A surface of alanines and prolines offers a binder little to grip, and the aspartates scattered across it are costly to bury without a partner. Such was the problem posed by this site on a bacterial DUF3052 domain-containing protein, approached here with a nanobody. Everything said about structure and binding comes from computed models rather than measurements.

The target sequence was: MVGYSGTPLPKKLGIKPGHRVLLIDAPGTLAGDGVLGDHADDGAAEPYDVILLFCPDQAALHAGFPPAAARLAGNGGLWVCWPKKSSGVPTDLTENPIRDYGLARKLVDNKVCAVDATWSGLRFVYRLADR

The starting nanobody, numbered sequentially rather than by an antibody scheme, was: QVKLQESGGGLVQPGGSLRLSCASSVPISSLSTMGWYRQAPGKQRELVAGILSKHYAGYADSVKGRFTISRDDAKNTVFLQMNSLTTEDTAVYYCNAATGGGGSVDRYWGQGTQVTVSS

The predicted pose of the binder on its target:
């Protein structure tokens, strides 16, 4: 089980039965069957209820965030994931600049959590007025 | 490990164009994210452009509309087309690659290529 030992990871990420989930550049340990629960990504170009965008660096954030936000359902959550400092993985990303990036693009953050030992996640949603 | 080699830098007048290339020692289809960063004298290295394995591209605000990143998996090469250059674009440009999707994350840097915009 990844994430916090007392709460299954899909629940921490707000993934519910029937949700469409998109994973962008997810590590193999998180992309496997059953790891993020029942997600219904059948390749259709439809709005997604939950999107996870894995960003090792600024290049990935800037390349992935705009198209991910465009594919997000109006009441959905876009998780930007980046390497934790404690993971030892070099990165030019930290939480506050990621928050500022999303705010500048008219989304707001509403949750932070550890995804696993390597990745943190910051959840963005559309503002109520934009839904 | 992954070796990245930039080329195409040089001296150009304001308003001019340059095309940078970044050749990879491994198939770029095996890399997750590639990008261009730059560092001007006395400044921190900053993002210029990024491109994902699915060809989604993104840009720093300062270069949006003027620069285009692209990748050619058959040539193991990422390109940066730079148009409408200004003196503010003068910097060393670095190619960067990140691996992902395999359980670990590694980042690789080229040695850089100088771009100088001067009249």
């Amino acid at each position: 089980m990844v994430g916090y030992s007392g709460t299954p990871l899909p629940k921490k990420l707000g993934i519910k039965p029937g949700h469409r989930v998109l994973l962008i550049d997810a590590p193999g340990t998180l992309a496997g069957d059953g790891v993020l629960g029942d997600h219904a990504d059948d390749g259709a170009a439809e709005p997604y209820d939950v999107i996870l965008l894995f960003c090792p660096d600024q290049a990935a954030l800037h390349a992935g965030f705009p198209p991910a936000a465009a594919r997000l359902a109006g009441n959905g959550g876009l998780w930007v994931c980046w390497p934790k400092k404690s993971s030892g993985v070099p990165t030019d990303l930290t939480e506050n600049p990621i928050r500022d990036y999303g705010l500048a693009r008219k989304l707001v953050d509403n949750k932070v959590c550890a995804v696993d030992a390597t990745w943190s996640g910051l959840r963005f949603v559309y503002r109520l007025a934009d839904r | 490990q992954v070796k990245l080699q930039e080329s195409g830098g040089g001296l150009v007048q304001p308003g001019g164009s340059l095309r940078l290339s970044c050749a990879s020692s491994v198939p770029i289809s095996s890399l997750s994210t590639m990008g261009w960063y730059r560092q001007a004298p006395g400044k921190q290295r900053e993002l210029v452009a990024g491109i994902l394995s699915k060809h989604y591209a993104g840009y720093a605000d300062s270069v949006k509309g003027r620069f285009t990143i692209s990748r050619d998996d058959a040539k193991n090469t990422v390109f940066l087309q730079m148009n409408s250059l200004t003196t503010e674009d003068t910097a060393v440009y670095y190619c960067n690659a990140a691996t992902g999707g395999g359980g670990s994350v590694d980042r690789y840097w080229g040695q850089g290529t100088q771009v100088t915009v001067s009249s």

The first mutant carried Thr33→Ile in CDR1, where threonine rested against the target's helical Ala59 and Ala60. It was predicted to bind far more loosely than the starting design. No reliable pose emerged, suggesting too little room for the longer side chain.

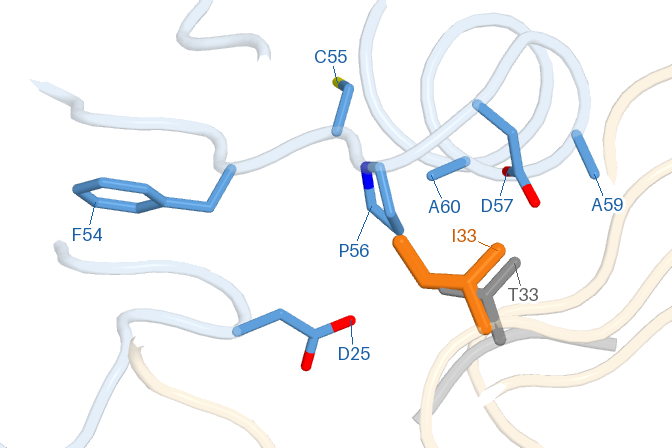
Thr33→Ile overlaid on the earlier pose near target Pro56, Ala59 and Ala60, with the old side chain gray, the new one orange and target residues blue. Each close-up shows one of several predicted models, with close polar atoms joined by dashes; the text counts only contacts that most of the models share.

The next combined Tyr59→Thr + Arg107→Tyr. In CDR2, Tyr59 grazed the target's His62; in CDR3, Arg107 lay against target Asp57 and formed salt bridges with it and Asp92. Applied to the working design, the pair strongly disfavored predicted binding. The complex could not be modelled with confidence; lost charge pairing was one possible cause, but the mutations could not be separated.

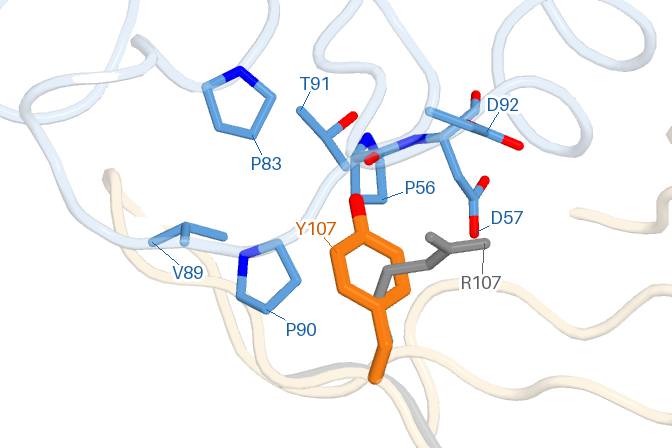
Arg107→Tyr overlaid on the earlier pose near target Asp57 and Asp92.

Tyr56→His + Gly102→Glu altered a CDR2 ring that leaned on target Pro67 and a CDR3 glycine that brushed target Pro27 and Gly28. Modelled in the complex, this mutant was seemingly a weaker binder. Histidine still met Pro67 and glutamate only skimmed Gly28, while the binder's Leu52 lost its packing against target Ala60. The smaller ring, or an added negative charge near an acidic surface, may have been responsible.

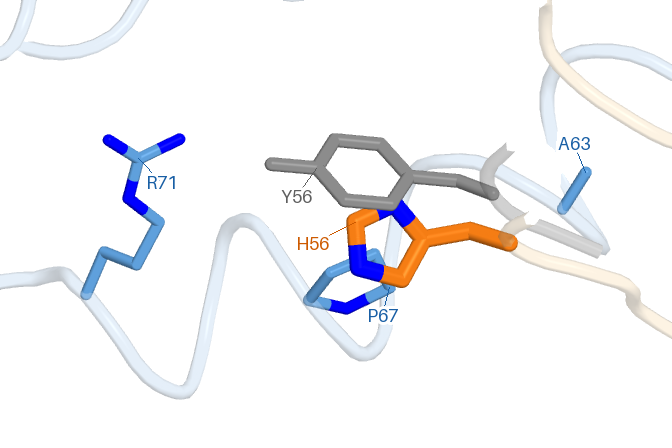
Tyr56→His beside target Ala63, Pro67 and Arg71.

Gly101→Ser + Arg107→Tyr again replaced the aspartate-binding arginine, along with a CDR3 glycine whose backbone hydrogen-bonded to that of target Gly28. The mutant was predicted to bind much more loosely. The nanobody shifted, and neither new residue kept a steady contact, as though the loop had lost its moorings.

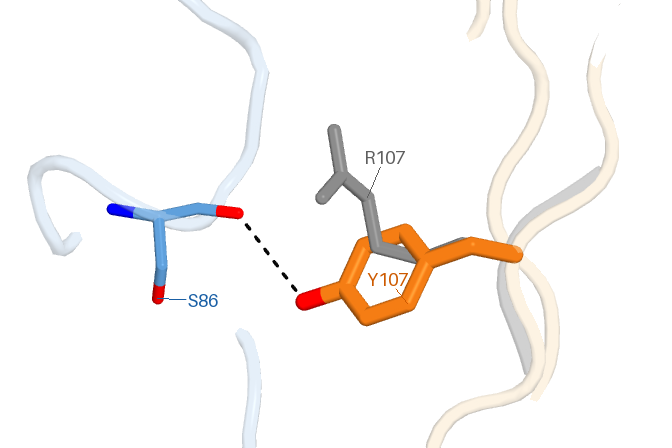
Arg107→Tyr near target Ser86, with the earlier binder overlaid on the new pose.

Gly58→Ile + Gly103→Phe added bulk where CDR2 passed lightly over target His62 and Ala63, and CDR3 over target Thr29. Together they heavily disfavored computed binding. No dependable pose was found, and crowding at either position could have been the cause.

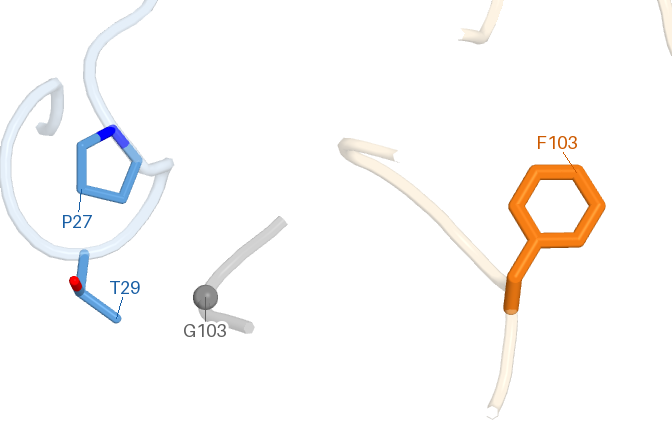
Gly103→Phe overlaid on the earlier pose near target Pro27 and Thr29.

Arg107→Tyr was then made alone, at the residue that paired with target Asp57 and Asp92. In the model it appeared a far weaker binder. Tyrosine packed against the target's Asp57 and Pro90 and hydrogen-bonded to the backbone of Pro56 and Pro90, yet these neutral contacts apparently could not replace a positive charge in an acidic corner. This mutation could by itself account for the earlier losses in mutants containing it.

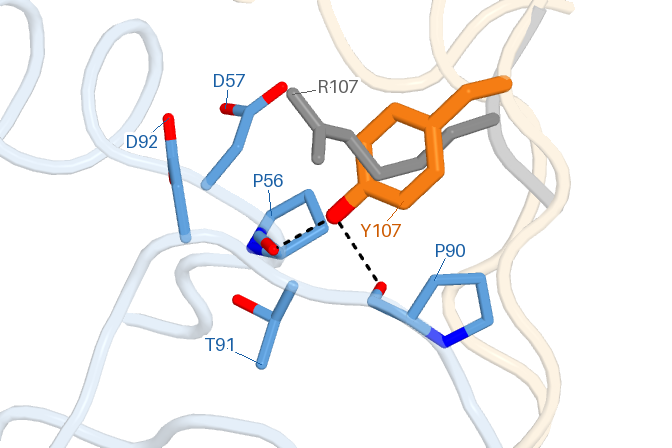
Arg107→Tyr among target Pro56, Asp57, Pro90 and Asp92.

Ser32→Asn + Thr33→Val changed neighboring CDR1 residues, the serine just reaching target Asp25 and the threonine lying on target Ala59 and Ala60. This mutant was predicted to bind more tightly and became the working design. Asparagine remained at the fringe of Asp25, while valine kept the alanines and added target Pro56. Valine is threonine's shape with a methyl for the hydroxyl, so it plausibly suited a nonpolar niche too small for isoleucine, though its contribution was not isolated.

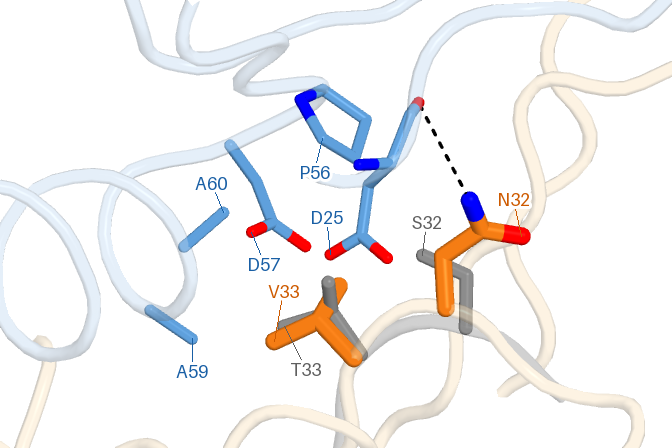
Ser32→Asn + Thr33→Val beside target Asp25, Pro56, Ala59 and Ala60.

Tyr56→Trp + Gly102→Arg came next. In the working design, the tyrosine lay on target Pro67 and hydrogen-bonded to Arg71, and the glycine grazed target Thr29. The pair favored predicted binding and was carried forward. Tryptophan gave up the hydrogen bond but spread across the target's Ile24, Gly64, Pro67, Ala68 and Arg71. Arginine only brushed Gly28 and Thr29, and the binder's Lys54 gained a salt bridge to target Asp41. A broader ring and a more positive loop would both fit the opposite result with histidine and glutamate, so the credit remained shared.

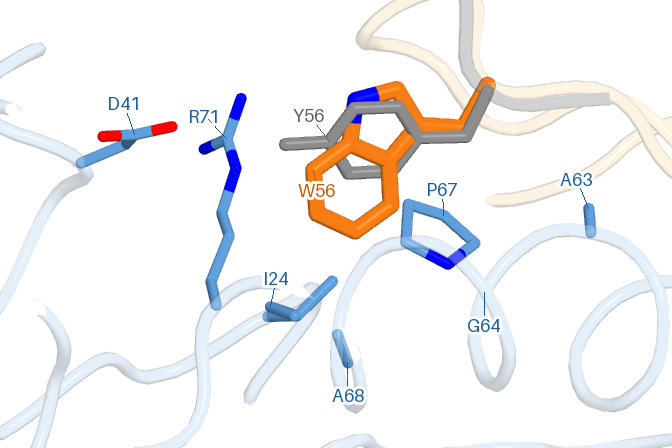
Tyr56→Trp against target Ile24, Gly64, Pro67, Ala68 and Arg71.

Arg107→Lys exchanged one cation for another where arginine both packed against and ion-paired with target Asp57. The modelled mutant was seemingly a much weaker binder. Lysine kept the salt bridge but lost the packing, perhaps for want of arginine's flat guanidinium group, although so small a difference hardly explained so large a drop.

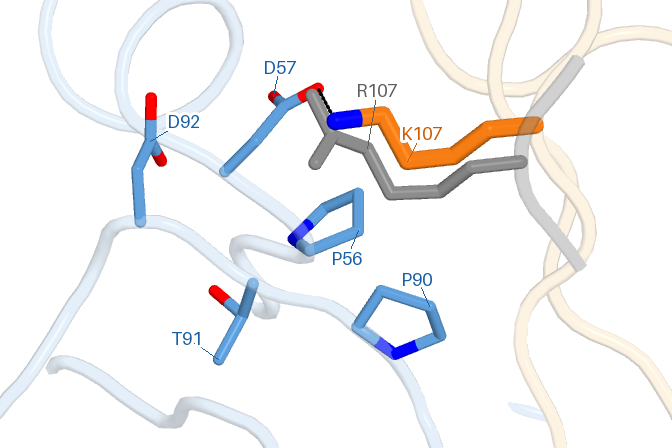
Arg107→Lys near target Asp57 and Asp92.

Asn96→Gln lengthened a residue at the base of CDR3 that had only marginal contact with target Asp57. It was expected to bind far more loosely. The model gave no trustworthy pose, hinting that the extra methylene did not fit.

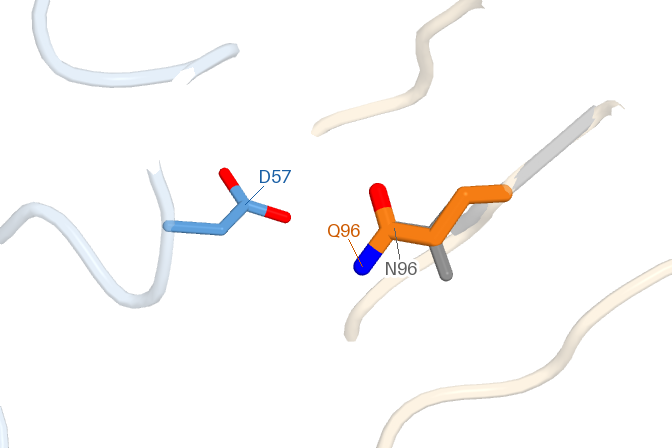
Asn96→Gln overlaid on the earlier pose near target Asp57.

Asn96→Ser shortened that same residue at the edge of target Asp57. Applied to the working design, it was roughly neutral for computed binding, and asparagine stayed. Serine made the same faint contact, suggesting that size mattered here more than the amide did.

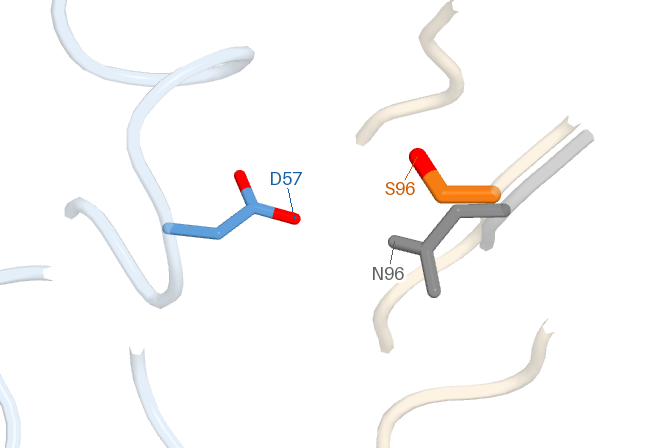
Asn96→Ser near target Asp57.

Gly58→Phe placed a ring where the binder's glycine skimmed target His62 and Ala63. When modelled, this mutant looked far weaker, and it found no convincing pose. Taken with the isoleucine mutant, it suggested that CDR2 ran too close to the target helix to admit a bulky side chain.

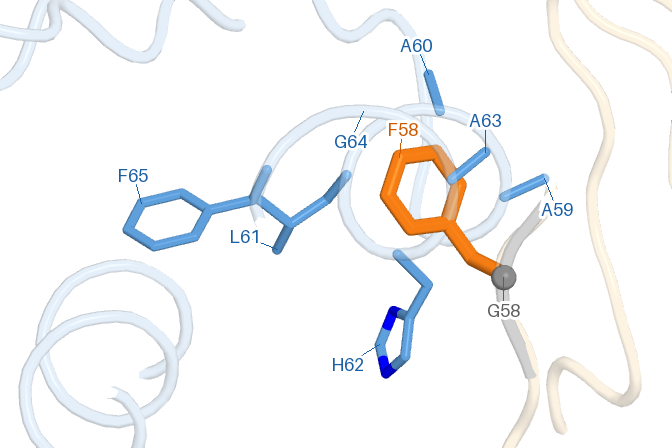
Gly58→Phe overlaid on the earlier pose near target His62 and Ala63.

Gly100→Pro stiffened CDR3 at a residue that lightly touched target Pro27 and Gly28. It was predicted to bind much like the working design and was not kept. Proline packed against target Pro27 and Trp119, and the binder's Arg107 gained hydrogen bonds to the backbone of target Pro56 and Pro90. However, the binder lost Arg107's packing on target Asp57, Tyr37's hydrogen bond to target Asp92 and Lys54's salt bridge to target Asp41. Gains and losses may have cancelled.

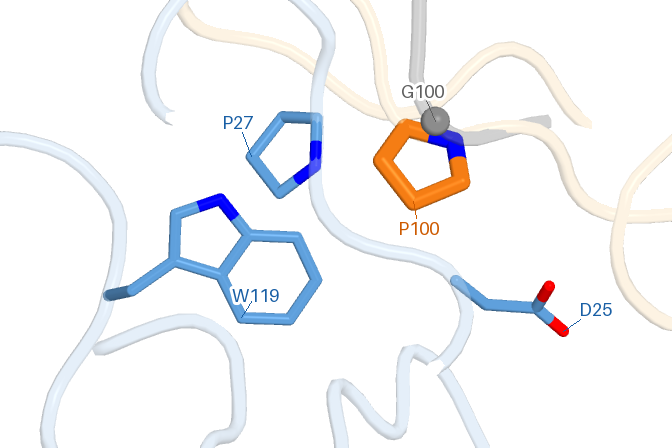
Gly100→Pro beside target Asp25, Pro27 and Trp119.

Gly100→Ile put a branched hydrocarbon at the same spot beside target Pro27 and Gly28. It favored predicted binding and joined the working design. Isoleucine packed against the target's Asp25, Pro27, Pro56 and Trp119, probably filling a hollow that glycine left empty and proline only partly occupied. The binder's Asn32 now hydrogen-bonded to target Asp25, and its Arg102 settled on target Gly28 with a hydrogen bond to the backbone, although the Lys54 salt bridge was lost.

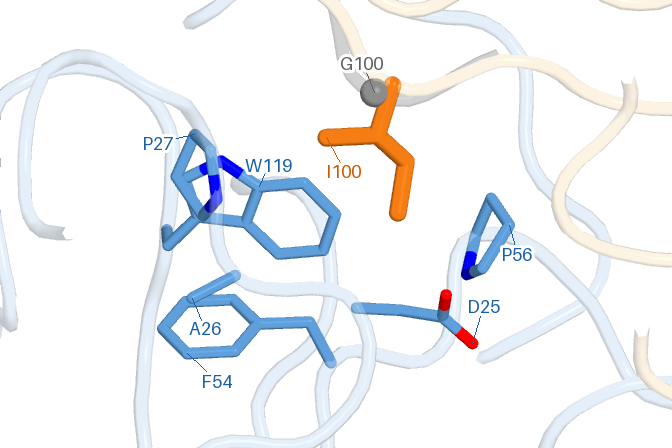
Gly100→Ile among target Asp25, Pro27, Pro56 and Trp119.

Arg107→Lys was revisited in this background, where arginine still packed and paired with target Asp57. The modelled mutant seemed about equal as a binder, and arginine was retained. Lysine had no salt bridge, but rested on target Pro56 and hydrogen-bonded to the backbone of Pro56 and Pro90. Its cost evidently depended on context; the added packing at position 100 may have made the interface more forgiving.

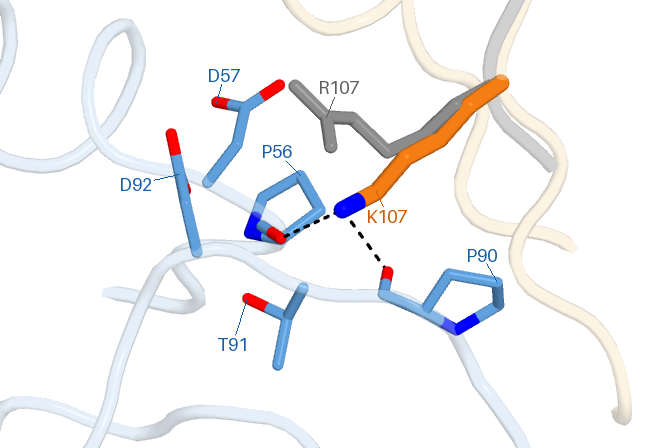
Arg107→Lys in the Ile100 background, near target Pro56, Asp57 and Pro90.

The best design carried Ser32→Asn + Thr33→Val + Tyr56→Trp + Gly100→Ile + Gly102→Arg. Its interface was modelled with confidence, and it was predicted to bind far better than the starting nanobody.

Its sequence was: QVKLQESGGGLVQPGGSLRLSCASSVPISSLNVMGWYRQAPGKQRELVAGILSKHWAGYADSVKGRFTISRDDAKNTVFLQMNSLTTEDTAVYYCNAATIGRGSVDRYWGQGTQVTVSS

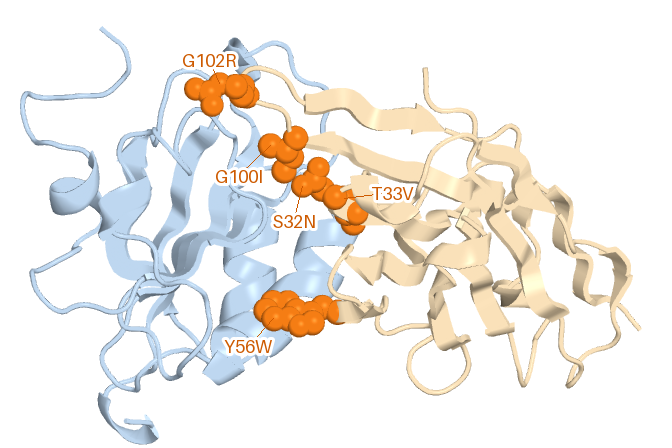
The final complex, with the target pale blue, the binder pale orange and the mutated side chains as orange spheres.

The predictions favored nonpolar side chains matched to the available space: compact Val33 on the target's Pro56, Ala59 and Ala60, broad Trp56 around target Pro67, and Ile100 against target Pro27, Pro56 and Trp119. The binder's unchanged Tyr37, Leu47 and Leu52 covered the target helix bearing Ala59, while its Ala98 met target Pro56 and its Val105 met target Val89 and Trp119.

Around that core, the models favored complementary polar groups, with the binder's Arg107, Arg102, Asn32 and Asp61 meeting the target's Asp57, Asp33, Asp25 and Arg105, respectively. Position 107 called for a positive charge, with arginine more dependable than lysine. On the binder, the predictions argued against tyrosine at 107, bulk at 58, and side chains longer than valine at 33 or asparagine at 96.